# Mutations in an antibody Fv modelled against orotate phosphoribosyltransferase

A strand tyrosine, set between a proline and a second tyrosine, marks the site studied here on orotate phosphoribosyltransferase, an enzyme of pyrimidine biosynthesis. The binder was an antibody Fv. All structures, and all verdicts on whether a mutation strengthened, weakened or maintained binding, came from computation rather than measurement.

Target sequence: MPVNPEYRSRLLELIRREAVRLGEVKLSKGSTSPYYIDCRMVTTHPEGAFLLGEVILDMLEGMAVDAIGGPTLGADPIVGAVCYASYCRNRPLPGFIVRKAAKEHGLQKMIEGHLRPGANVVVVEDVLTTGGSVLEAIGEIVKAGGKVVQIIGIVDRLQGARERFEAAGHRFTPIFTKTDLGLQ

Starting Fv: VH: EVQLLESGGGVVQPGGSLRLSCAASGFTFSRSVMNWVRQAPGRGLEWVSAILFNGATTYYADSVKGRFTISRDNSKNTLYLQMNSLRAEDTAVYYCAKFGPDEGSDDPSRYTNYWGQGTLVTVSS VL: DIVMTQSPLSLPVTPGEPASISCRSSQSLYNDIVGNALDWYLQKPGQSPQLLIYLASNRASGVPDRFSGSGSGTDFTLKISRVEAEDVGVYYCMQTFPNVFTFGQGTRLEIK

This is the structural model for those sequences.
């Protein structure tokens, strides 16, 4: 079933209004940008959470998925929104979170929440630049026995993340690119 | 050499309209965020409006929302400001400005802003 | 809206002496994506403004190293280690986060 076009359009407008901001930012490879995207302004927004849950579940329709997760903190509210929407649809999809590090406790648990060995997993992230943090999270998911079947980003800045994910053998589907937002 | 040249200023009565233009050269206009900034005589600087790359995303100061419209034509390297319902407090020199680097730039020499010379708008009753 | 407050508003300085200008914001300008979103500008007499410092502490291209910026959150400082005659003008801080841009009211630097 295709993504609800009204919900997708409302999500685009909310991202333009709330998440796209003026400001000089240094990108991870030393290049710069005169704007930044803070998708937390959408992922913690009540309408944003609703729309993301619905849009992402529509994108997953027909796929065999056992869990949804991603790297903290960008993925955390997305995972929550999808978990909630999945329960409302009577098709529950449990979630998990991948930590950056657990150095200070000596305990090396990198996955929090619901991930079982052998699970088919969707990985989410709010803004993709180079994809490095997602690939690190995928490394931890694979160590825990997860099988990544899809990567979904809210916004792809078109800075090489797709190429890296595909070179690593992963399917990537952003909801929007920077071009869809009118930023190129 | 970067150049920004404003035009279209003049004297107008309250409630009137003006359209400012800014001709740009010496940089990749389509990859730059463009701005209008104004300065009332003897006063400080006030940012007015900004527009991203293809014109789809715009920002306005509260003092001008609903009255001013920023636009750009990337094929002509030109920035515009349509000013409607002008008020006496809109009297100022209006500068066209490029803030920050071009999108995706890795050239440190581009970490400077460029400003035009300004065009005077006078709103007098 | 963020209010940007500069002090002093007038700064007479003897050539060769240091100068310091303060800028305070009504809200933190720190953002974990951008850093400290504050720029410093100089408007020399009869000229358009020029960028001096971006993101609190980075000198713009062509700016002499006698200019430095520091601070974080709500409190920022521009320092000139030795004032020269060419440094005369009005200094503005400008916030670039979280909303649209806002300038301070300006600090007029003059030679005594």
């Amino acid at each position: 079933m295709p993504v609800n076009p009204e919900y997708r359009s409302r999500l685009l407008e909310l991202i333009r209004r709330e998440a796209v901001r003026l400001g000089e930012v240094k990108l991870s490879k030393g290049s710069t940008s005169p704007y930044y995207i803070d998708c937390r302004m959408v992922t913690t927004h009540p309408e944003g959470a609703f729309l993301l849950g619905e849009v992402i579940l529509d994108m997953l329709e027909g796929m065999a998925v056992d869990a949804i997760g991603g790297p903290t903190l960008g993925a955390d509210p997305i995972v929550g929104a999808v978990c909630y929407a999945s329960y409302c649809r009577n098709r529950p999809l449990p979630g998990f979170i991948v930590r950056k590090a657990a150095k200070e406790h000596g305990l090396q648990k990198m996955i929090e929440g619901h991930l079982r060995p052998g699970a088919n997993v969707v990985v989410v992230e709010d803004v993709l630049t180079t994809g490095g943090s997602v690939l690190e999270a995928i490394g931890e998911i694979v160590k825990a026995g997860g099988k990544v079947v899809q990567i979904i980003g809210i916004v792809d800045r078109l800075q090489g993340a797709r190429e890296r994910f595909e070179a690593a053998g992963h399917r990537f589907t952003p909801i929007f690119t920077k071009t869809d937002l009118g930023l190129q | 050499e970067v150049q920004l040249l404003e035009s279209g200023g003049g004297v107008v009565q309250p409630g009137g309209s003006l359209r400012l233009s800014c001709a740009a050269s010496g940089f990749t206009f389509s990859r730059s965020v463009m701005n209008w900034v104004r300065q009332a005589p003897g006063r400080g600087l006030e940012w007015v409006s900004a527009i991203l790359f293809n014109g789809a995303t715009t920002y306005y100061a509260d003092s001008v929302k609903g009255r001013f419209t920023i636009s750009r034509d990337n094929s002509k390297n030109t920035l515009y400001l349509q000013m409607n319902s002008l008020r006496a407090e809109d009297t100022a020199v209006y500068y066209c400005a490029k803030f920050g680097p071009d999108e995706g730039s890795d050239d440190p020499s581009r970490y400077t802003n460029y400003w035009g010379q300004g065009t005077l708008v006078t709103v007098s009753s | 809206d963020i209010v940007m407050t500069q002090s002093p508003l007038s700064l007479p300085v003897t050539p060769g002496e240091p100068a310091s200008i303060s800028c305070r914001s009504s809200q933190s300008l720190y953002n974990d994506i951008v850093g400290n979103a504050l720029d410093w500008y100089l408007q020399k007499p009869g000229q358009s403004p020029q960028l001096l410092i971006y993101l609190a502490s980075n000198r713009a291209s062509g700016v002499p190293d006698r200019f430095s910026g520091s601070g974080s959150g709500t409190d920022f400082t521009l320092k000139i280690s030795r004032v020269e005659a060419e440094d005369v003008g009005v200094y503005y801080c400008m916030q670039t986060f979280p909303n649209v841009f806002t300038f301070g009211q300006g600090t007029r630097l003059e030679i005594k």

Numbering is sequential along each chain and follows no antibody scheme. Each mutant was built from, and compared with, the best design at the time, called the reference.

## Heavy-chain Tyr111Phe

For the heavy-chain Tyr111Phe mutant, predicted target affinity was similar to that of the reference. In CDR-H3, the tyrosine had packed against target Glu24. Phenylalanine kept that contact and also reached target Thr32, while heavy-chain Pro101 lost its packing on Glu24. The hydroxyl therefore appeared dispensable, and the starting design remained the reference.

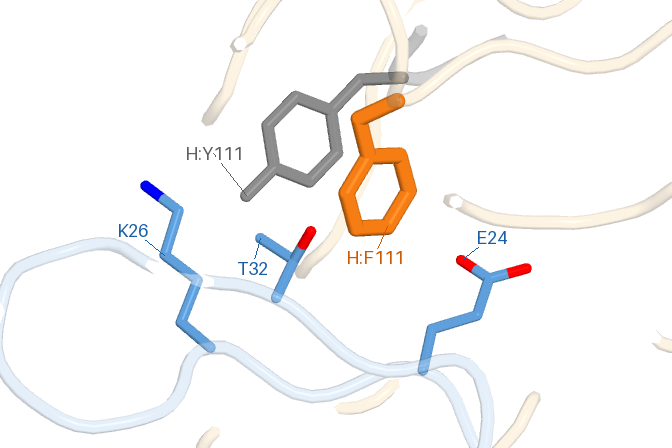
Heavy-chain Tyr111Phe is shown with target Glu24, Lys26 and Thr32, with the old side chain in gray, the new one in orange and target residues in blue. Dashes in these pictures mark polar contacts in a single prediction; only those that persist from model to model count as bonds in the text.

## Light-chain Asp32Trp

The binder with light-chain Asp32Trp was expected to bind more tightly than the reference. The CDR-L1 aspartate had formed a salt bridge with target Arg40. Tryptophan instead packed on both Arg40 and target Asp38, and hydrogen-bonded to the latter. An indole offers a broad face and a hydrogen-bond donor without bringing negative charge near Asp38, which may have outweighed the lost salt bridge.

Elsewhere, heavy-chain Asn54 shifted from target Gly182 to Gln184, and heavy-chain Tyr59 lost its hydrogen bond to the backbone of target Val20. This mutant became the reference.

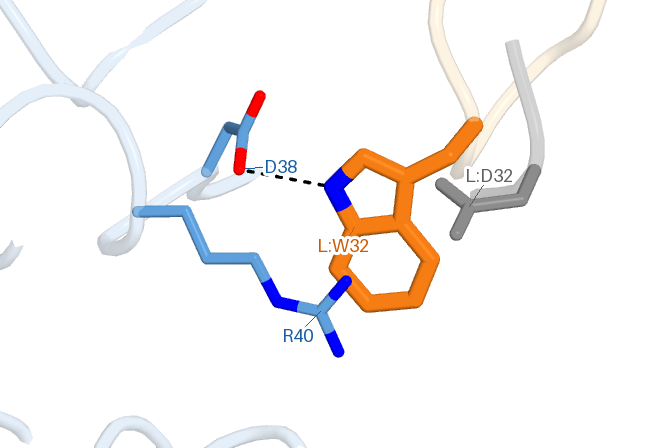
Light-chain Asp32Trp is shown with target Asp38 and Arg40.

## Light-chain Val34Trp

The computed effect of light-chain Val34Trp was a large reduction in target engagement. This CDR-L1 valine had rested against target Val25 and Tyr36. The mutant could not be placed reliably on the target, so its contacts were unknown. Plausibly, a space suited to valine had no room for an indole. The mutation was discarded.

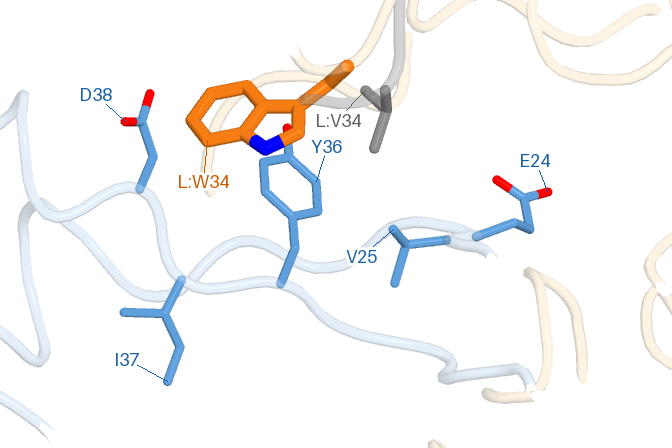
Light-chain Val34Trp, laid onto the earlier design's pose, is shown with target Glu24, Val25, Tyr36, Ile37 and Asp38.

## Heavy-chain Phe53Val

With heavy-chain Phe53Val, predicted affinity was far lower than that of the reference. The CDR-H2 phenylalanine had packed on target Pro34, Tyr35 and Leu183, and no dependable binding geometry emerged without it. Valine is also hydrophobic, but was probably too short to span this patch. Phenylalanine was retained.

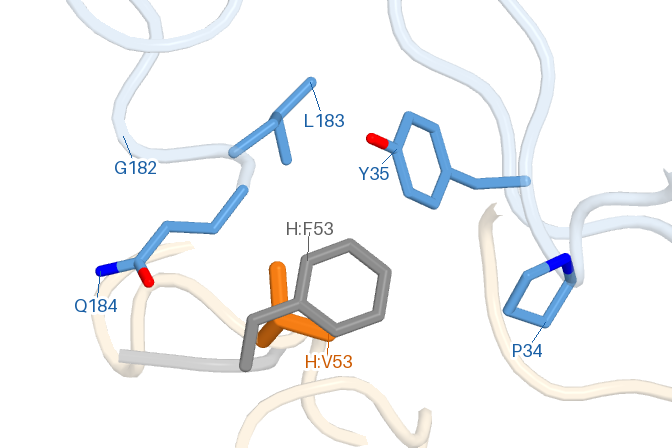
Heavy-chain Phe53Val is shown with target Pro34, Tyr35, Gly182, Leu183 and Gln184.

## Light-chain Phe97Gln

The binder carrying light-chain Phe97Gln was expected to bind less tightly than the reference. In CDR-L3, phenylalanine had only grazed target Arg21, and glutamine only grazed target Tyr36. Heavy-chain Glu103 gained a hydrogen bond to target Tyr35, and light-chain Leu55 gained packing on target Glu24. These contacts did not explain the decline, although the ring may have supported the loop's shape. The mutation was not kept.

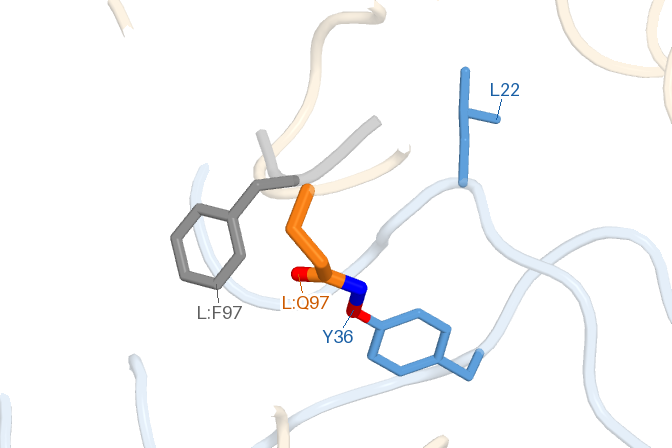
Light-chain Phe97Gln is shown with target Leu22 and Tyr36.

## Heavy-chain Ser105Asn and Pro108Ser

Together, heavy-chain Ser105Asn and Pro108Ser sharply reduced modelled engagement relative to the reference. The backbone of Ser105, in CDR-H3, had hydrogen-bonded to target Thr32, whereas asparagine merely brushed target Gly30, Ser31 and Thr32. Pro108 had made no stable target contact, and its replacement just reached Thr32. Heavy-chain Asn54 also lost target Gln184, and heavy-chain Pro101 lost target Pro34.

Backbone pairing depends on loop shape, which either a larger side chain or the removal of a rigid proline could have disturbed. Their effects could not be separated, and both were dropped.

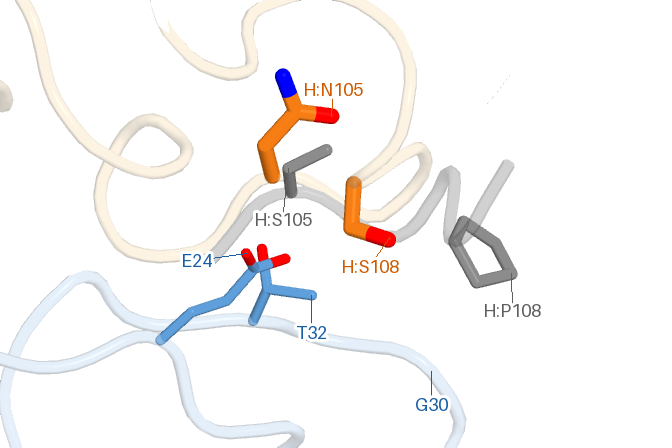
Heavy-chain Ser105Asn and Pro108Ser are shown with target Glu24, Gly30 and Thr32.

## Heavy-chain Ala56Val

For the heavy-chain Ala56Val mutant, predicted affinity was lower than for the reference. The backbone of this CDR-H2 alanine had hydrogen-bonded to target Arg16, but valine made no persistent contact. Nearby, heavy-chain Asn54 moved from target Gln184 back to Gly182. A β-branched residue may have disfavored the local backbone conformation, and alanine was retained.

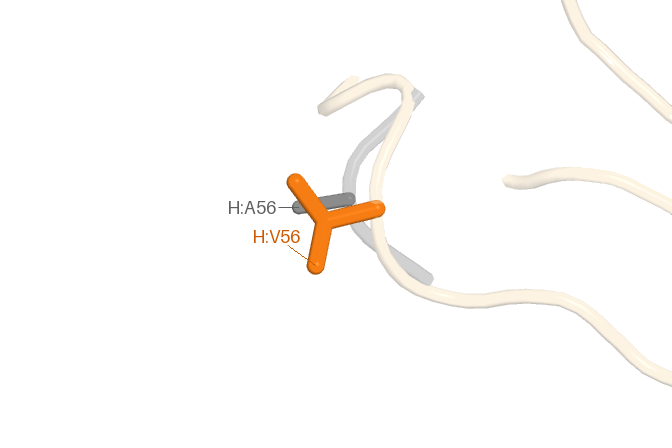
Heavy-chain Ala56Val is shown with the old binder laid onto the new pose and no target residue close enough to be drawn.

## Heavy-chain Thr57Ser and light-chain Leu55Lys

The binder combining heavy-chain Thr57Ser and light-chain Leu55Lys was expected to bind more weakly than the reference. The CDR-H2 threonine had hydrogen-bonded to the backbone of target Gly182, while serine made only glancing contact with target Arg16 and Val20. In CDR-L2, lysine turned leucine's marginal contact with target Glu24 into packing and a hydrogen bond to its backbone, though no salt bridge formed.

Heavy-chain Asn54 also exchanged target Gln184 for Leu183. The losses around CDR-H2 may have outweighed the gain at Glu24, but neither mutation was tested alone. Neither was kept.

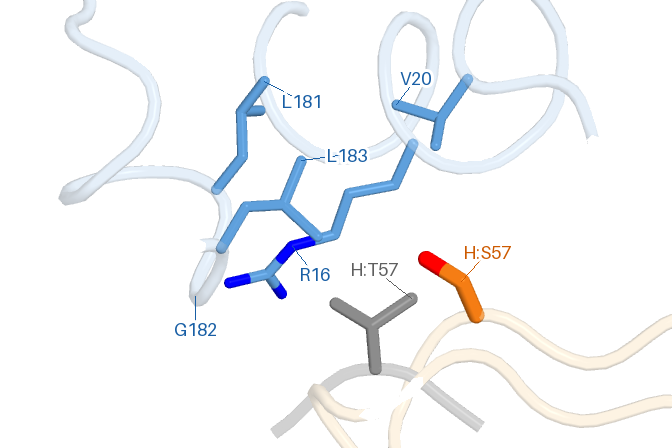
Heavy-chain Thr57Ser is shown with target Arg16, Val20, Leu181, Gly182 and Leu183.

## Heavy-chain Glu103Arg and Tyr111Phe

The computed effect of heavy-chain Glu103Arg with Tyr111Phe was reduced engagement. In CDR-H3, Glu103 had formed salt bridges with target Arg157 and Lys178, hydrogen-bonded to target Ser33 and packed on target Tyr35. Arginine packed on target Ser33, Pro34 and Gln184 and bonded to the Gln184 backbone, but it put positive charge beside Arg157 and Lys178. Heavy-chain Asn54 lost its hold on Gln184.

Phe111 packed on target Glu24 as tyrosine had. Since Tyr111Phe alone had made little difference, the charge reversal was the likelier cause. The pair was discarded.

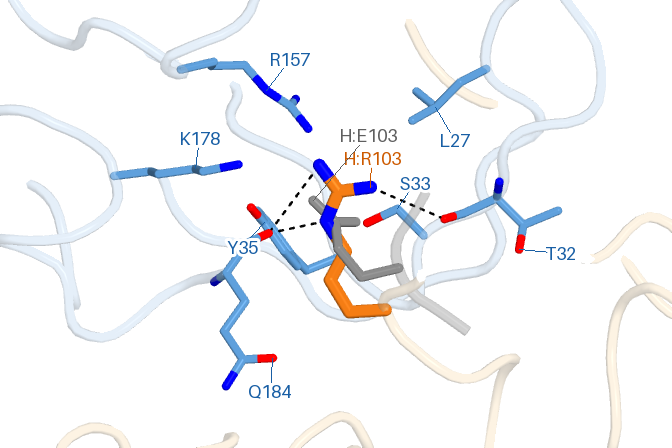
Heavy-chain Glu103Arg is shown with target Ser33, Tyr35, Arg157, Lys178 and Gln184.

## Light-chain Asn31Ser

With light-chain Asn31Ser, predicted affinity fell far below that of the reference. The CDR-L1 asparagine had packed on target Tyr36 and hydrogen-bonded to target Asp38. The mutant's position on the target was too uncertain to assign contacts. Serine can also donate a hydrogen bond, but probably lacked the reach to serve both partners. Asparagine was retained.

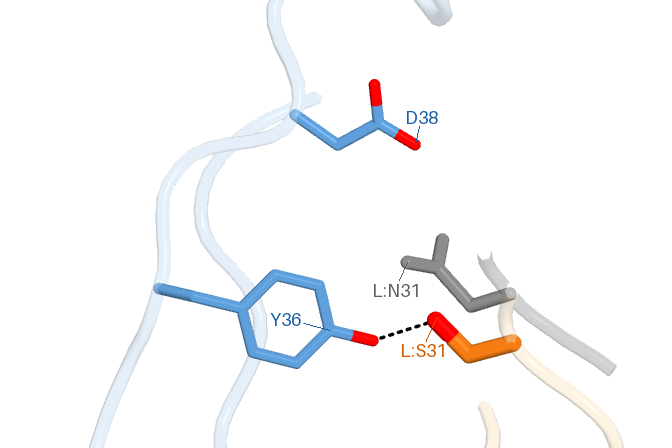
Light-chain Asn31Ser is shown with target Tyr36 and Asp38.

## Light-chain Thr96Ile

The binder with light-chain Thr96Ile was expected to bind far more weakly than the reference. This CDR-L3 threonine had made only slight contact with target Leu22, yet the mutant yielded no trustworthy complex. So small a contact did not account for the loss; the extra bulk or the missing hydroxyl may have unsettled the loop. The mutation was dropped.

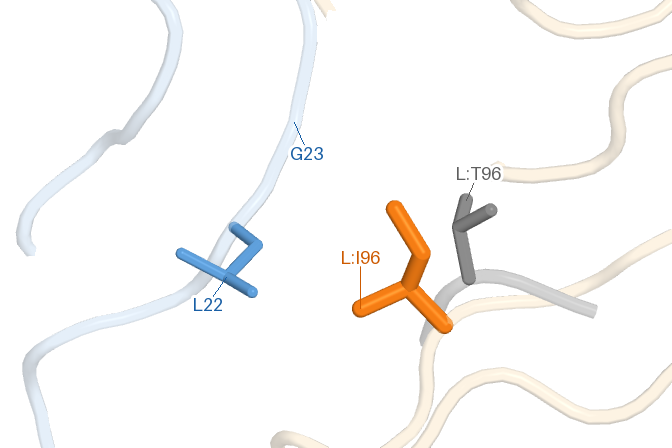
Light-chain Thr96Ile is shown with target Leu22 and Gly23.

## Light-chain Asn31Ser and Trp32Ser

Light-chain Asn31Ser together with Trp32Ser greatly reduced modelled engagement. Both original CDR-L1 side chains had hydrogen-bonded to target Asp38, with Asn31 also packing on target Tyr36, and Trp32 on target Asp38 and Arg40. With serines in their place, the binding mode was unresolved. Asn31Ser alone had already done as much, so the cost of Trp32Ser could not be judged. The reference was unchanged.

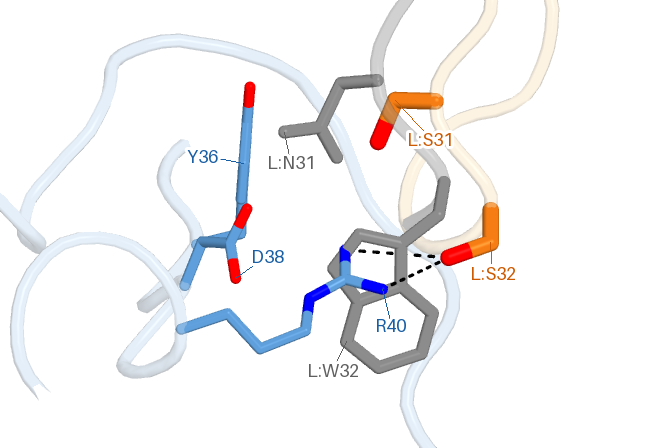
Light-chain Asn31Ser and Trp32Ser are shown with target Tyr36, Asp38 and Arg40.

## Heavy-chain Gly100Phe and Tyr111Phe

For the mutant with heavy-chain Gly100Phe and Tyr111Phe, predicted affinity was higher than for the reference. The CDR-H3 glycine had scarcely reached target Glu24, whereas phenylalanine packed on target Leu22, Gly23, Glu24 and Pro34. Position 111 again kept its packing on Glu24. Along the loop, the backbone of heavy-chain Asp102 gained a hydrogen bond to target Thr32, heavy-chain Glu103 switched its hydrogen bond from target Ser33 to Tyr35, and heavy-chain Pro101 lost target Ser33 and Pro34.

Given the neutral result for Tyr111Phe alone, the gain probably came from the ring at position 100 filling space that glycine had left empty. Both mutations entered the new reference.

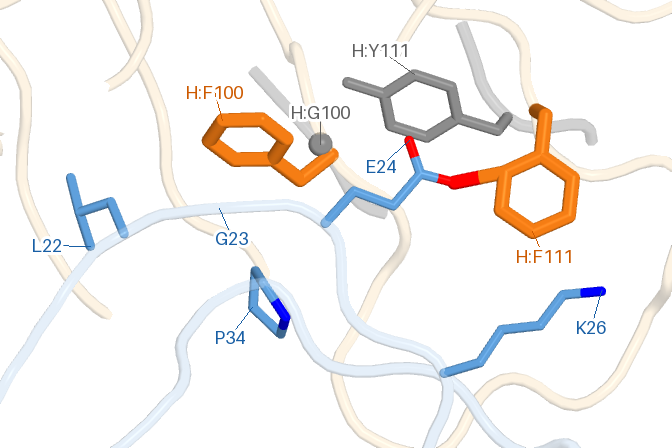
Heavy-chain Gly100Phe and Tyr111Phe are shown with target Leu22, Gly23, Glu24, Lys26 and Pro34.

## Heavy-chain Thr57Tyr

The binder with heavy-chain Thr57Tyr was expected to bind more tightly than the reference. In CDR-H2, threonine had hydrogen-bonded to target Arg16 and the backbone of target Gly182. Tyrosine packed on target Arg16, Val20, Leu181 and Leu183, and hydrogen-bonded to the Leu181 backbone. A ring with a polar tip seemed well matched to this largely aliphatic patch.

Heavy-chain Leu52 gained packing on target Tyr35 as heavy-chain Glu103 lost it, and light-chain Pro98 came to rest on target Arg21. This mutant became the reference.

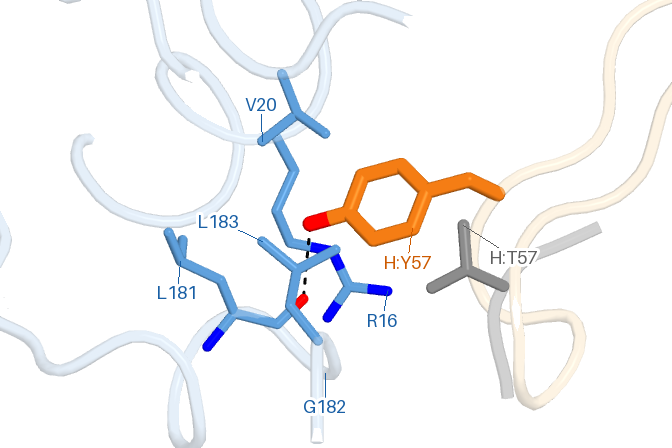
Heavy-chain Thr57Tyr is shown with target Arg16, Val20, Leu181, Gly182 and Leu183.

## Heavy-chain Tyr57Ala

The computed effect of heavy-chain Tyr57Ala was reduced engagement relative to the reference. Alanine kept none of the tyrosine's contacts with target Arg16, Val20, Leu181 and Leu183, and heavy-chain Leu52 no longer packed on target Tyr35. A restored hydrogen bond from heavy-chain Glu103 to Tyr35 apparently did not compensate. The result agreed with the earlier mutants in suggesting that this position rewarded reach, and tyrosine was retained.

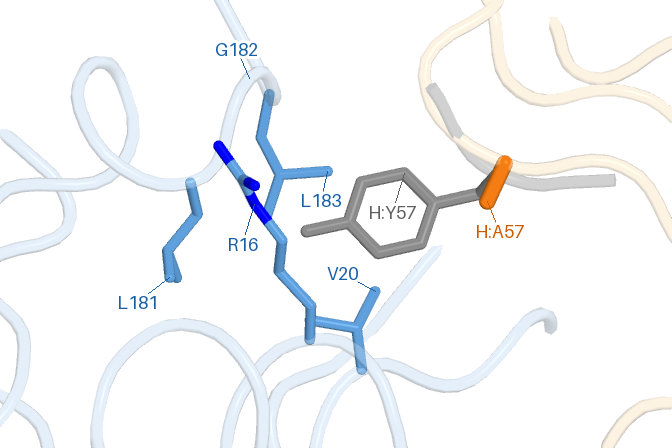
Heavy-chain Tyr57Ala is shown with target Arg16, Val20, Leu181, Gly182 and Leu183.

## Heavy-chain Phe100Val

With heavy-chain Phe100Val, predicted affinity was far lower than that of the reference. Valine still packed on target Glu24 and Pro34 but no longer on target Leu22 or Gly23. Heavy-chain Val33 and Leu52 also lost Leu22, although heavy-chain Ala50 gained it. The ring thus seemed to complete a hydrophobic cluster around Leu22 that neither valine nor glycine could fill. Phenylalanine was retained.

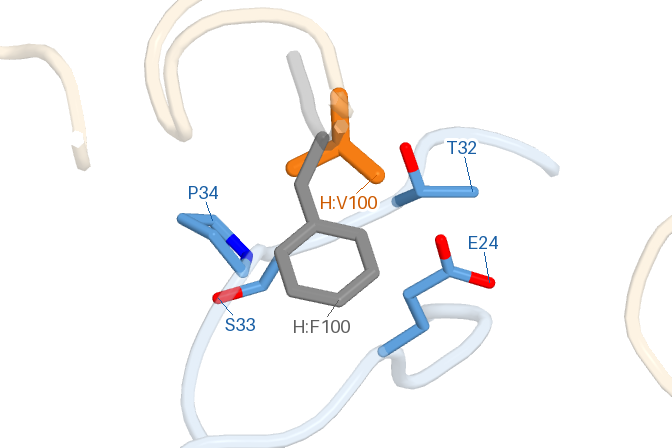
Heavy-chain Phe100Val, with the old binder laid onto the new pose, is shown with target Glu24, Thr32, Ser33 and Pro34.

## Heavy-chain Asp106Gln

The binder with heavy-chain Asp106Gln was expected to bind about as tightly as the reference. The CDR-H3 aspartate had no lasting target contact in the reference. Glutamine packed on target Ser31, and heavy-chain Glu103 regained its hydrogen bond to target Tyr35. The position probably lay too near the edge of the interface to matter much, and the mutation was not carried forward.

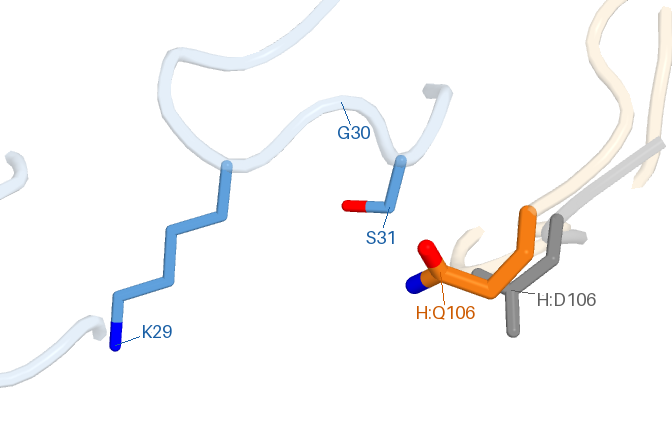
Heavy-chain Asp106Gln is shown with target Lys29, Gly30 and Ser31.

## The resulting design

The best design carried light-chain Asp32Trp and heavy-chain Thr57Tyr, Gly100Phe and Tyr111Phe. It was predicted to bind far better than the starting Fv, and its interface was modelled with confidence.

Final Fv: VH: EVQLLESGGGVVQPGGSLRLSCAASGFTFSRSVMNWVRQAPGRGLEWVSAILFNGAYTYYADSVKGRFTISRDNSKNTLYLQMNSLRAEDTAVYYCAKFFPDEGSDDPSRFTNYWGQGTLVTVSS VL: DIVMTQSPLSLPVTPGEPASISCRSSQSLYNWIVGNALDWYLQKPGQSPQLLIYLASNRASGVPDRFSGSGSGTDFTLKISRVEAEDVGVYYCMQTFPNVFTFGQGTRLEIK

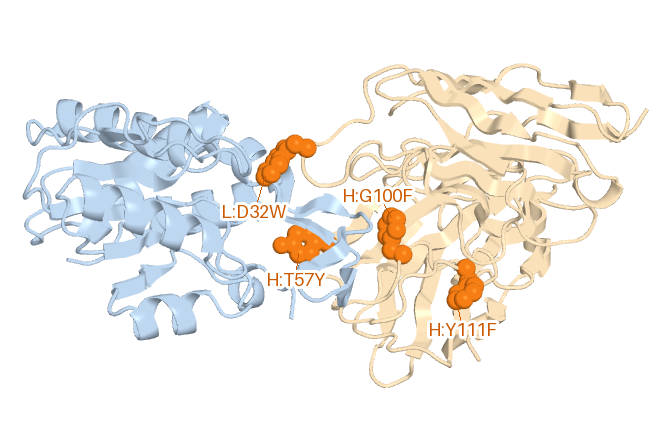
The whole final complex is shown with the target in pale blue, the binder in pale orange and the side chains that differ from the start as orange spheres.

## What the predictions favored at this site

The predictions favored aromatic side chains broad enough to cover several target residues at once. These were phenylalanine at heavy-chain 100 against target Leu22 and Pro34, phenylalanine at heavy-chain 53 against target Pro34, Tyr35 and Leu183, and tyrosine at heavy-chain 57 against target Arg16, Val20, Leu181 and Leu183. At light-chain 32, tryptophan against target Asp38 and Arg40 was preferred even to a salt bridge.

Among polar contacts, they favored light-chain Asn31 beside target Tyr36 and Asp38, an acidic residue at heavy-chain 103 near target Lys178, and a CDR-H3 shape that paired its backbone with target Thr32. Heavy-chain 106 and 111 tolerated the conservative mutations tried.

They disfavored shrinking the anchoring rings or light-chain Asn31, bringing positive charge toward target Arg157 and Lys178, and adding bulk at light-chain 34 and 96 or heavy-chain 56. Light-chain Thr96 and Phe97 were best left alone despite their slight contacts, so a position that hardly met the target was not necessarily free to change.